# Fitting a nanobody to a tail assembly chaperone

The site on this tail assembly chaperone poses a problem of mixed chemistry. A loop and a helix display hydrophobic side chains right beside amides, charges and exposed backbone. A binder has to cover the greasy groups without stripping water from polar neighbours that it cannot satisfy.

Target sequence: MAVQRYGFIFKAPGMQFLTHNGRLESDTFAATLCGVAGVEEAVLVAQELLTRHVQLIELCGAFSEAEVEQVRAAIDDRIPVAAVHYSAETRQRLQQLSD

Starting nanobody: EVQLVESGGGVVQPGGSLRLSCAASGFTFSDYNMHWVRQAPGKGPEWVSSISNDGGFTLYADSVKGRFTISRDNSKNTLYLQMNSLRPEDTALYYCARTKPGSGSAPNDIDGFDYSSQGTLVTVSS

All structures here are computed, and every verdict on binding comes from scoring a predicted interface, not from measurement. Residues are numbered sequentially along each chain, with no antibody numbering scheme.

At the start, the binder's Asn33, Ser52 and Pro101 meet the target loop at Leu18 and Thr19, while its Trp47 and Asn108 rest on Leu44 of the target helix. Binder residues Phe57 and Leu59 touch both loop and helix. Each round makes one swap in the working design, the best sequence so far.

## Round 1: S105T

With S105T, predicted affinity is essentially unchanged. Binder Ser105 hydrogen-bonds to target Gln16 through its backbone, which threonine does equally well. The working design keeps serine.

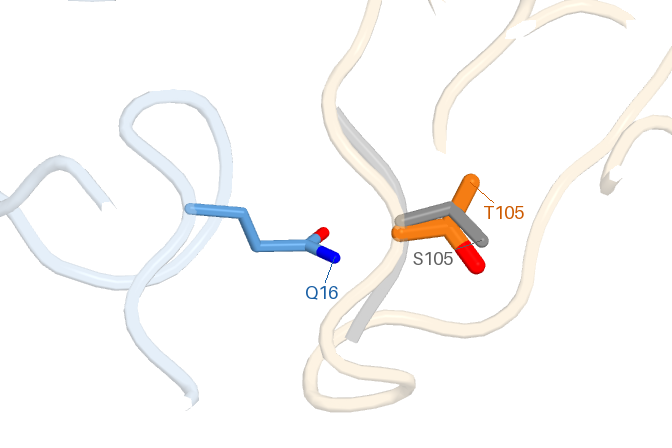
S105T beside target Gln16, with the old side chain in gray, the new one in orange and the target in blue. Throughout, dashed lines are the polar contacts of just the one model drawn; the discussion ignores those that don't recur across predictions.

## Round 2: N108F

N108F improves the modelled interface. Asparagine touches only target Leu44, whereas phenylalanine also lies against Glu40 and Glu41. The ring probably gains by covering the leucine and the carbon stems of the glutamates, even though binder Pro107 loses contact with target Leu18. Phe108 is carried forward.

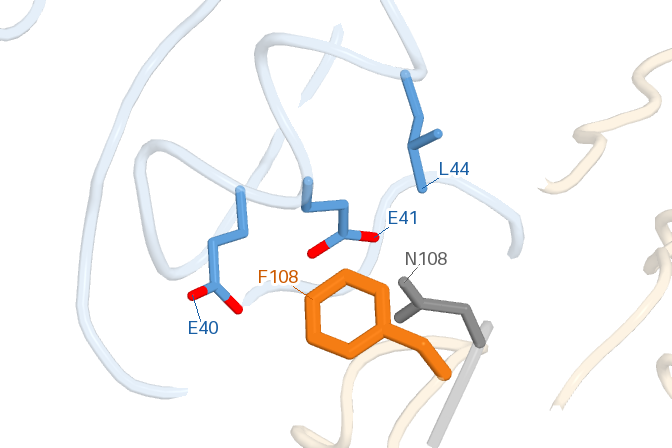
N108F with target Glu40, Glu41 and Leu44.

## Round 3: S50R

S50R scores far below the working design. Binder Ser50 only grazes target Leu18, and with arginine the complex cannot be modelled reliably. A long, charged side chain may find no room at this spot, so serine stays.

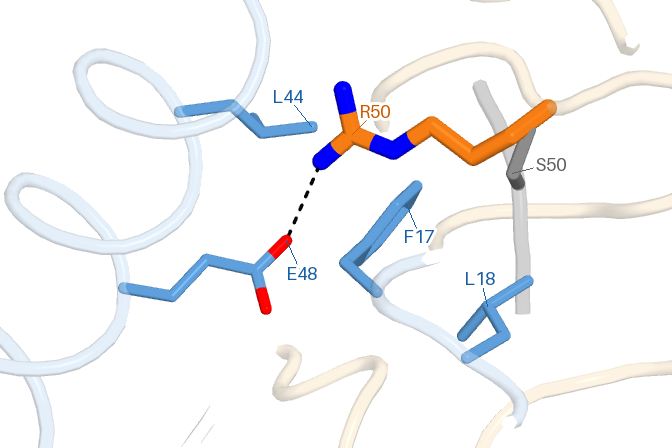
S50R with target Phe17, Leu18, Leu44 and Glu48.

## Round 4: S105D

The predicted effect of S105D is neutral. The backbone hydrogen bond to target Gln16 fades to a glancing contact, and binder Asn33 stops packing against target Leu18, while binder Lys65 gains packing against target Gln47. These shifts may be minor or may cancel, and the swap is set aside.

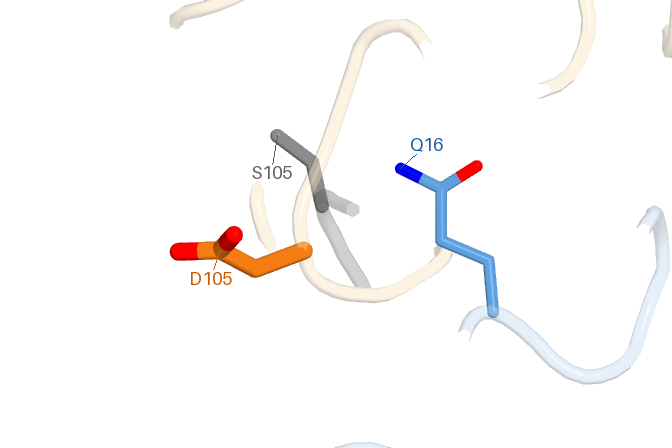
S105D beside target Gln16.

## Round 5: T58H

T58H scores about level with the working design. Histidine, like threonine, hydrogen-bonds to target Glu48, and it adds a bond from its backbone. That brings no evident gain, perhaps because it replaces a bond to water. Thr58 remains.

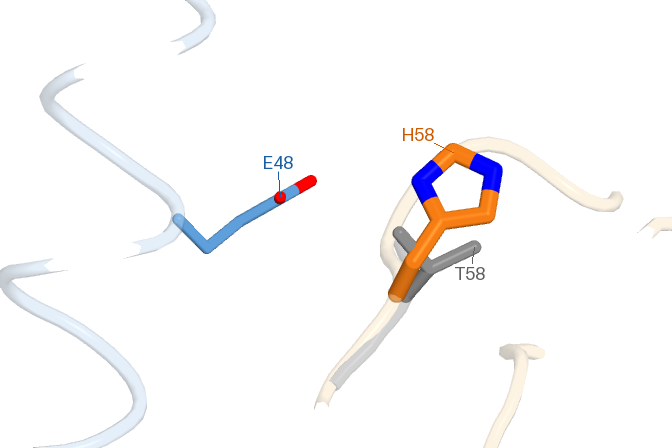
T58H beside target Glu48.

## Round 6: S103N

S103N leaves predicted affinity about where it was. Serine skims target Gly14, Gln16 and His20, while asparagine hydrogen-bonds to Gln16, as the backbone of binder Gly102 now does too. Added polar contacts again bring no clear advantage, and the swap is not kept.

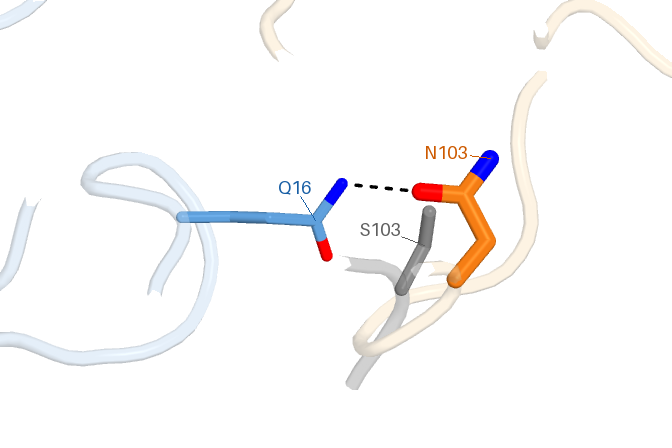
S103N beside target Gln16.

## Round 7: S52Y

S52Y is predicted to impair binding severely. Binder Ser52 sits against target Leu18, and the tyrosine variant has no dependable placement on the target. The likely reason is a space that fits serine but not a ring. Serine is retained.

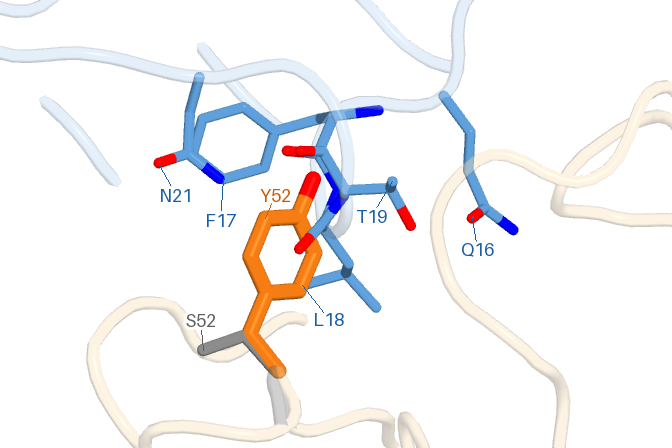
S52Y laid onto the earlier design's pose, with target Gln16, Phe17, Leu18, Thr19 and Asn21.

## Round 8: S52R

With S52R, the modelled interface deteriorates sharply. Where serine rested on target Leu18, arginine yields no trustworthy complex and is dropped. A flexible cation fares as poorly as a rigid aromatic, which points to size as the shared problem.

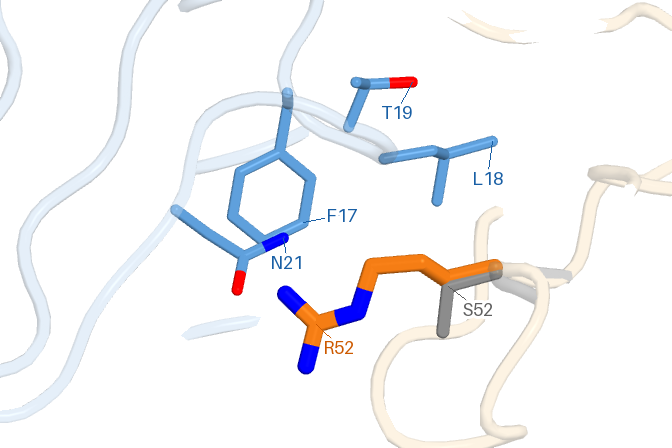
S52R laid onto the earlier design's pose, with target Phe17, Leu18, Thr19 and Asn21.

## Round 9: F57H

F57H lowers predicted affinity. Binder Phe57 nestles among target Phe17, Asn21, Thr32 and Arg52. Histidine holds no lasting contact, and the nanobody docks differently. The smaller, more polar ring seems unable to anchor this patch, so it is not adopted.

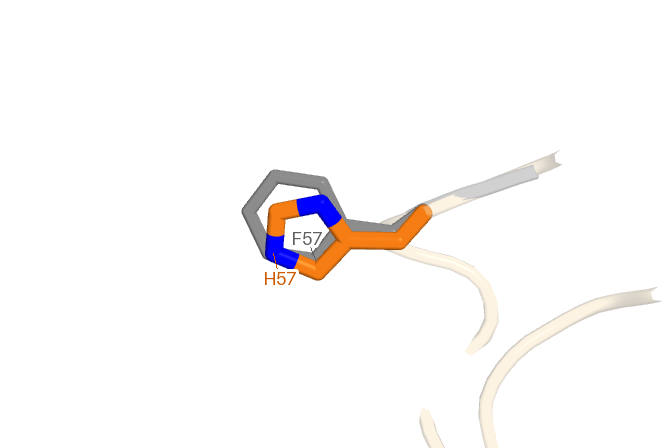
F57H with the old binder laid onto the new pose and no target residue near enough to draw.

## Round 10: F57E

The predicted effect of F57E is strongly negative. The ring that lay against target Phe17 and Arg52 is gone, and no convincing docking emerges. Glutamate could in principle pair with that arginine, but the patch appears to need broad nonpolar surface more than opposite charge. The swap is discarded.

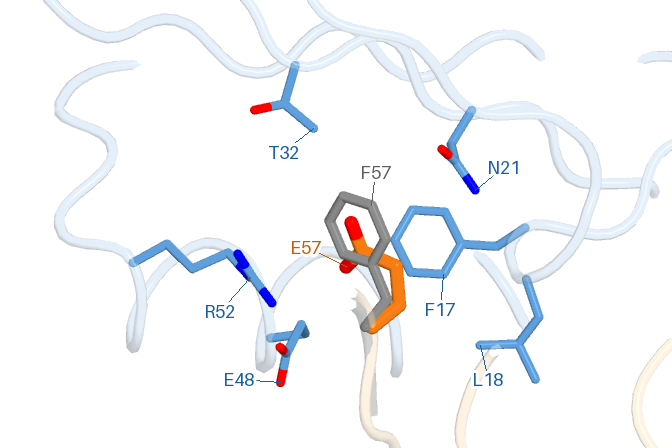
F57E laid onto the earlier design's pose, with target Phe17, Leu18, Asn21, Thr32, Glu48 and Arg52.

## Round 11: F57W

F57W scores above the working design. Tryptophan keeps the packing against target Phe17, Thr32 and Arg52, extends it to Glu48 and Leu49, and hydrogen-bonds to Asn21. Binder Ser103 also gains a hydrogen bond to target Gln16. An indole offers both a wider face and an NH donor, which plausibly suits this partly polar patch. Trp57 joins Phe108 in the working design.

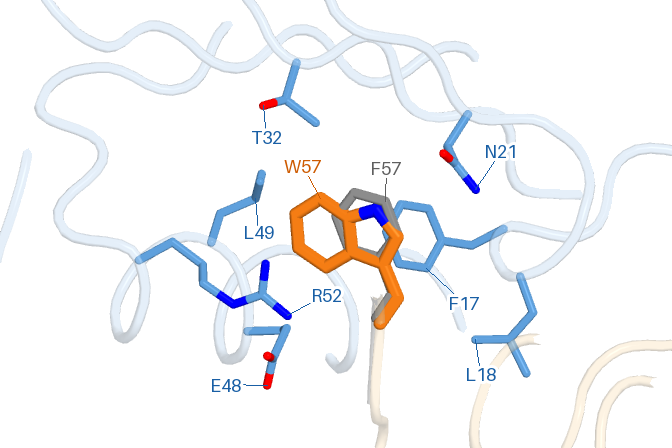
F57W with target Phe17, Leu18, Asn21, Thr32, Glu48, Leu49 and Arg52.

## Round 12: S52F

After S52F, predicted affinity is far lower. Serine's fit against target Leu18 gives way to a complex too uncertain to interpret. Phenylalanine lacks tyrosine's hydroxyl and arginine's charge, so bulk is the simplest explanation for all three results. Binder Ser52 stays.

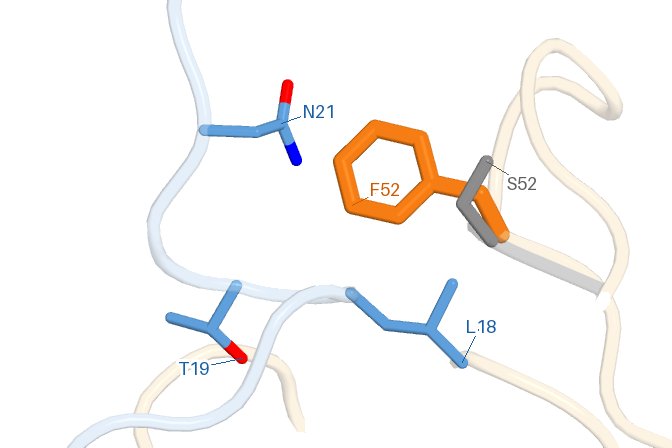
S52F with target Leu18, Thr19 and Asn21.

## Round 13: S105Y

S105Y is predicted neither to improve nor to impair binding. Tyrosine preserves the backbone hydrogen bond to target Gln16, and its ring adds no contact. Together with threonine and aspartate, this suggests that the side chain here matters little. The working design is unchanged.

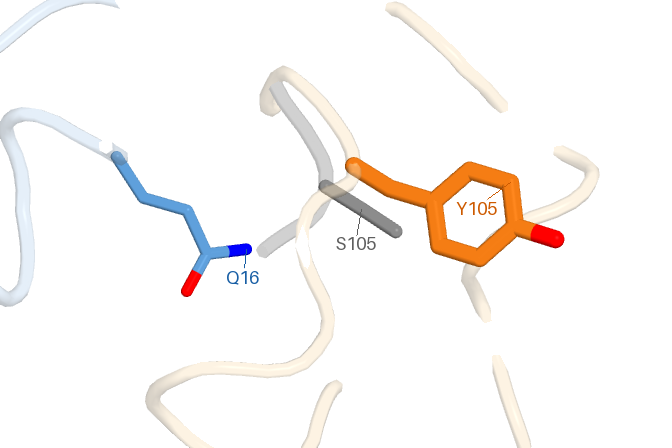
S105Y beside target Gln16.

## Round 14: F108Y

The modelled interface holds steady with F108Y. Tyrosine covers target Glu40, Glu41 and Leu44 just as phenylalanine does, though binder Ser103 loses its bond to target Gln16. The shared ring apparently does the work, and Phe108 is retained.

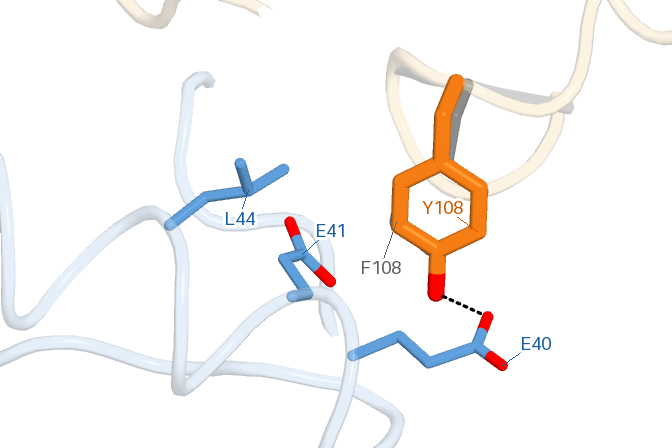
F108Y with target Glu40, Glu41 and Leu44.

## Round 15: W57Q

W57Q scores far below the working design. Tryptophan's broad packing and its bond to target Asn21 disappear, the nanobody shifts, and glutamine merely brushes target Gln47. An amide can donate a hydrogen bond, but it seemingly cannot stand in for the aromatic surface. Trp57 stays.

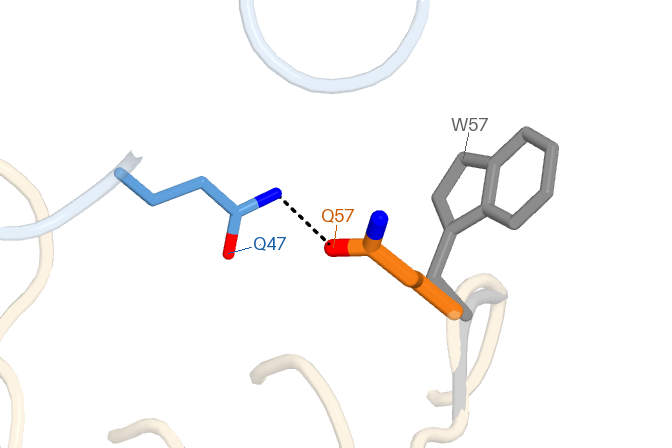
W57Q with the old binder laid onto the new pose, beside target Gln47.

## Round 16: L59F

L59F makes the modelled interface deteriorate greatly. Phenylalanine keeps leucine's contacts with target Phe17, Leu18 and Leu44 and reaches Val45, while binder Pro107 regains target Leu18. However, binder Trp57 loses its hydrogen bond to target Asn21, and binder Pro101 comes off target Thr19. The ring may wedge its neighbours out of place, so that a longer reach gives a poorer fit. Leucine is kept.

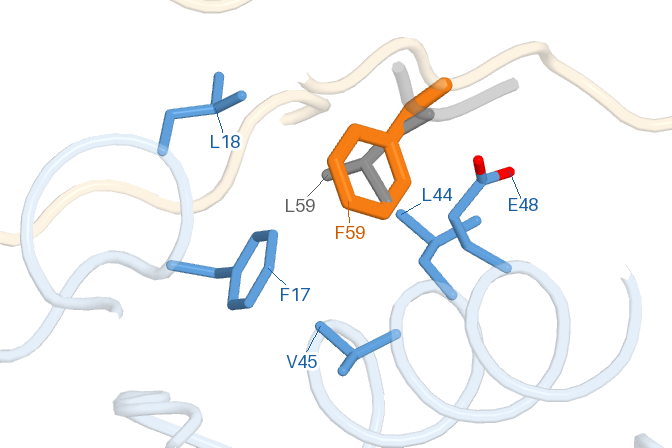
L59F with target Phe17, Leu18, Leu44, Val45 and Glu48.

## Round 17: G104N

The predicted effect of G104N is positive. Glycine hardly reaches target Gly14, Met15 and Gln16, whereas asparagine rests against Gly14 and hydrogen-bonds to its backbone. Elsewhere, binder Pro107 regains target Leu18, while binder Pro101 loses its packing against target Thr19 and binder Ser103 its bond to target Gln16. The short amide probably suits the exposed backbone well enough to outweigh those losses. Asn104 enters the working design.

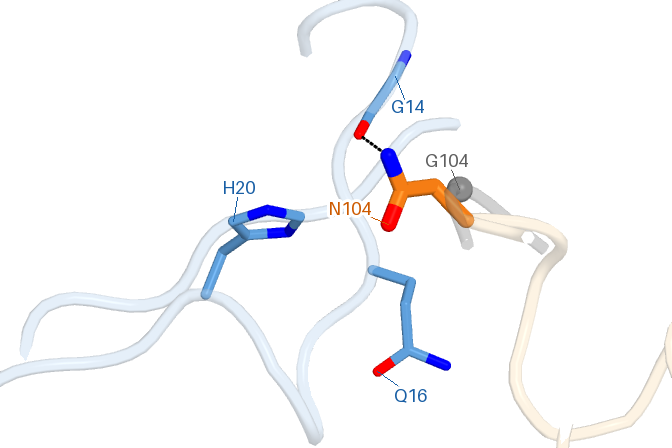
G104N with target Gly14, Gln16 and His20.

## Round 18: N104L

N104L is predicted to impair binding. Leucine still lies against target Gly14, but its side chain cannot hydrogen-bond to that backbone. Since the two residues are similar in size, the bond is the likely source of asparagine's advantage, and Asn104 stays.

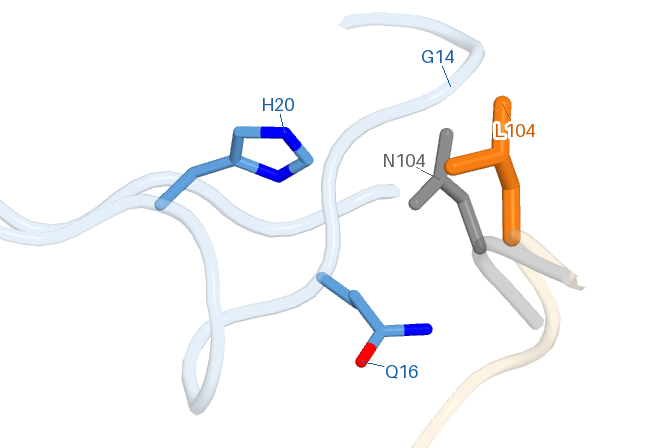
N104L with target Gly14, Gln16 and His20.

## What this target wants from a binder

The best design of the series combines N108F, F57W and G104N. It scores far above the start, and its interface is predicted with confidence.

Final nanobody: EVQLVESGGGVVQPGGSLRLSCAASGFTFSDYNMHWVRQAPGKGPEWVSSISNDGGWTLYADSVKGRFTISRDNSKNTLYLQMNSLRPEDTALYYCARTKPGSNSAPFDIDGFDYSSQGTLVTVSS

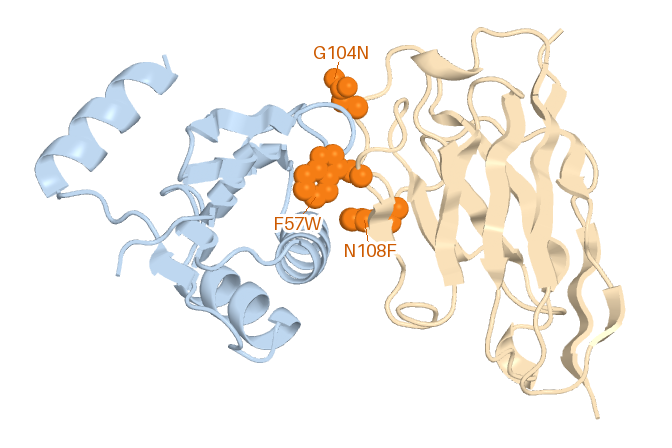
The whole final complex, with the target in pale blue, the binder in pale orange and the side chains that differ from the start as orange spheres.

The predictions favor aromatic surface at two binder positions. At 57, tryptophan does best, spanning target Phe17, Thr32, Glu48, Leu49 and Arg52 while bonding to Asn21. At 108, either phenylalanine or tyrosine covers target Glu40, Glu41 and Leu44. They also favor leucine at binder position 59, against target Phe17, Leu18 and Leu44, and asparagine at 104, bonded to the backbone of target Gly14. The binder's Asn33, Trp47, Gly56, Lys65 and Pro107 contribute contacts too, but no swap tests them.

The models argue against bulky residues in place of binder Ser52, arginine at 50, phenylalanine at 59, smaller polar or charged residues at 57, and leucine at 104. They are indifferent to the swaps tried at 58, 103 and 105, even those that add hydrogen bonds. Overall, they favor broad rings against the target helix, modest side chains near target Leu18, and a polar partner for the loop's backbone.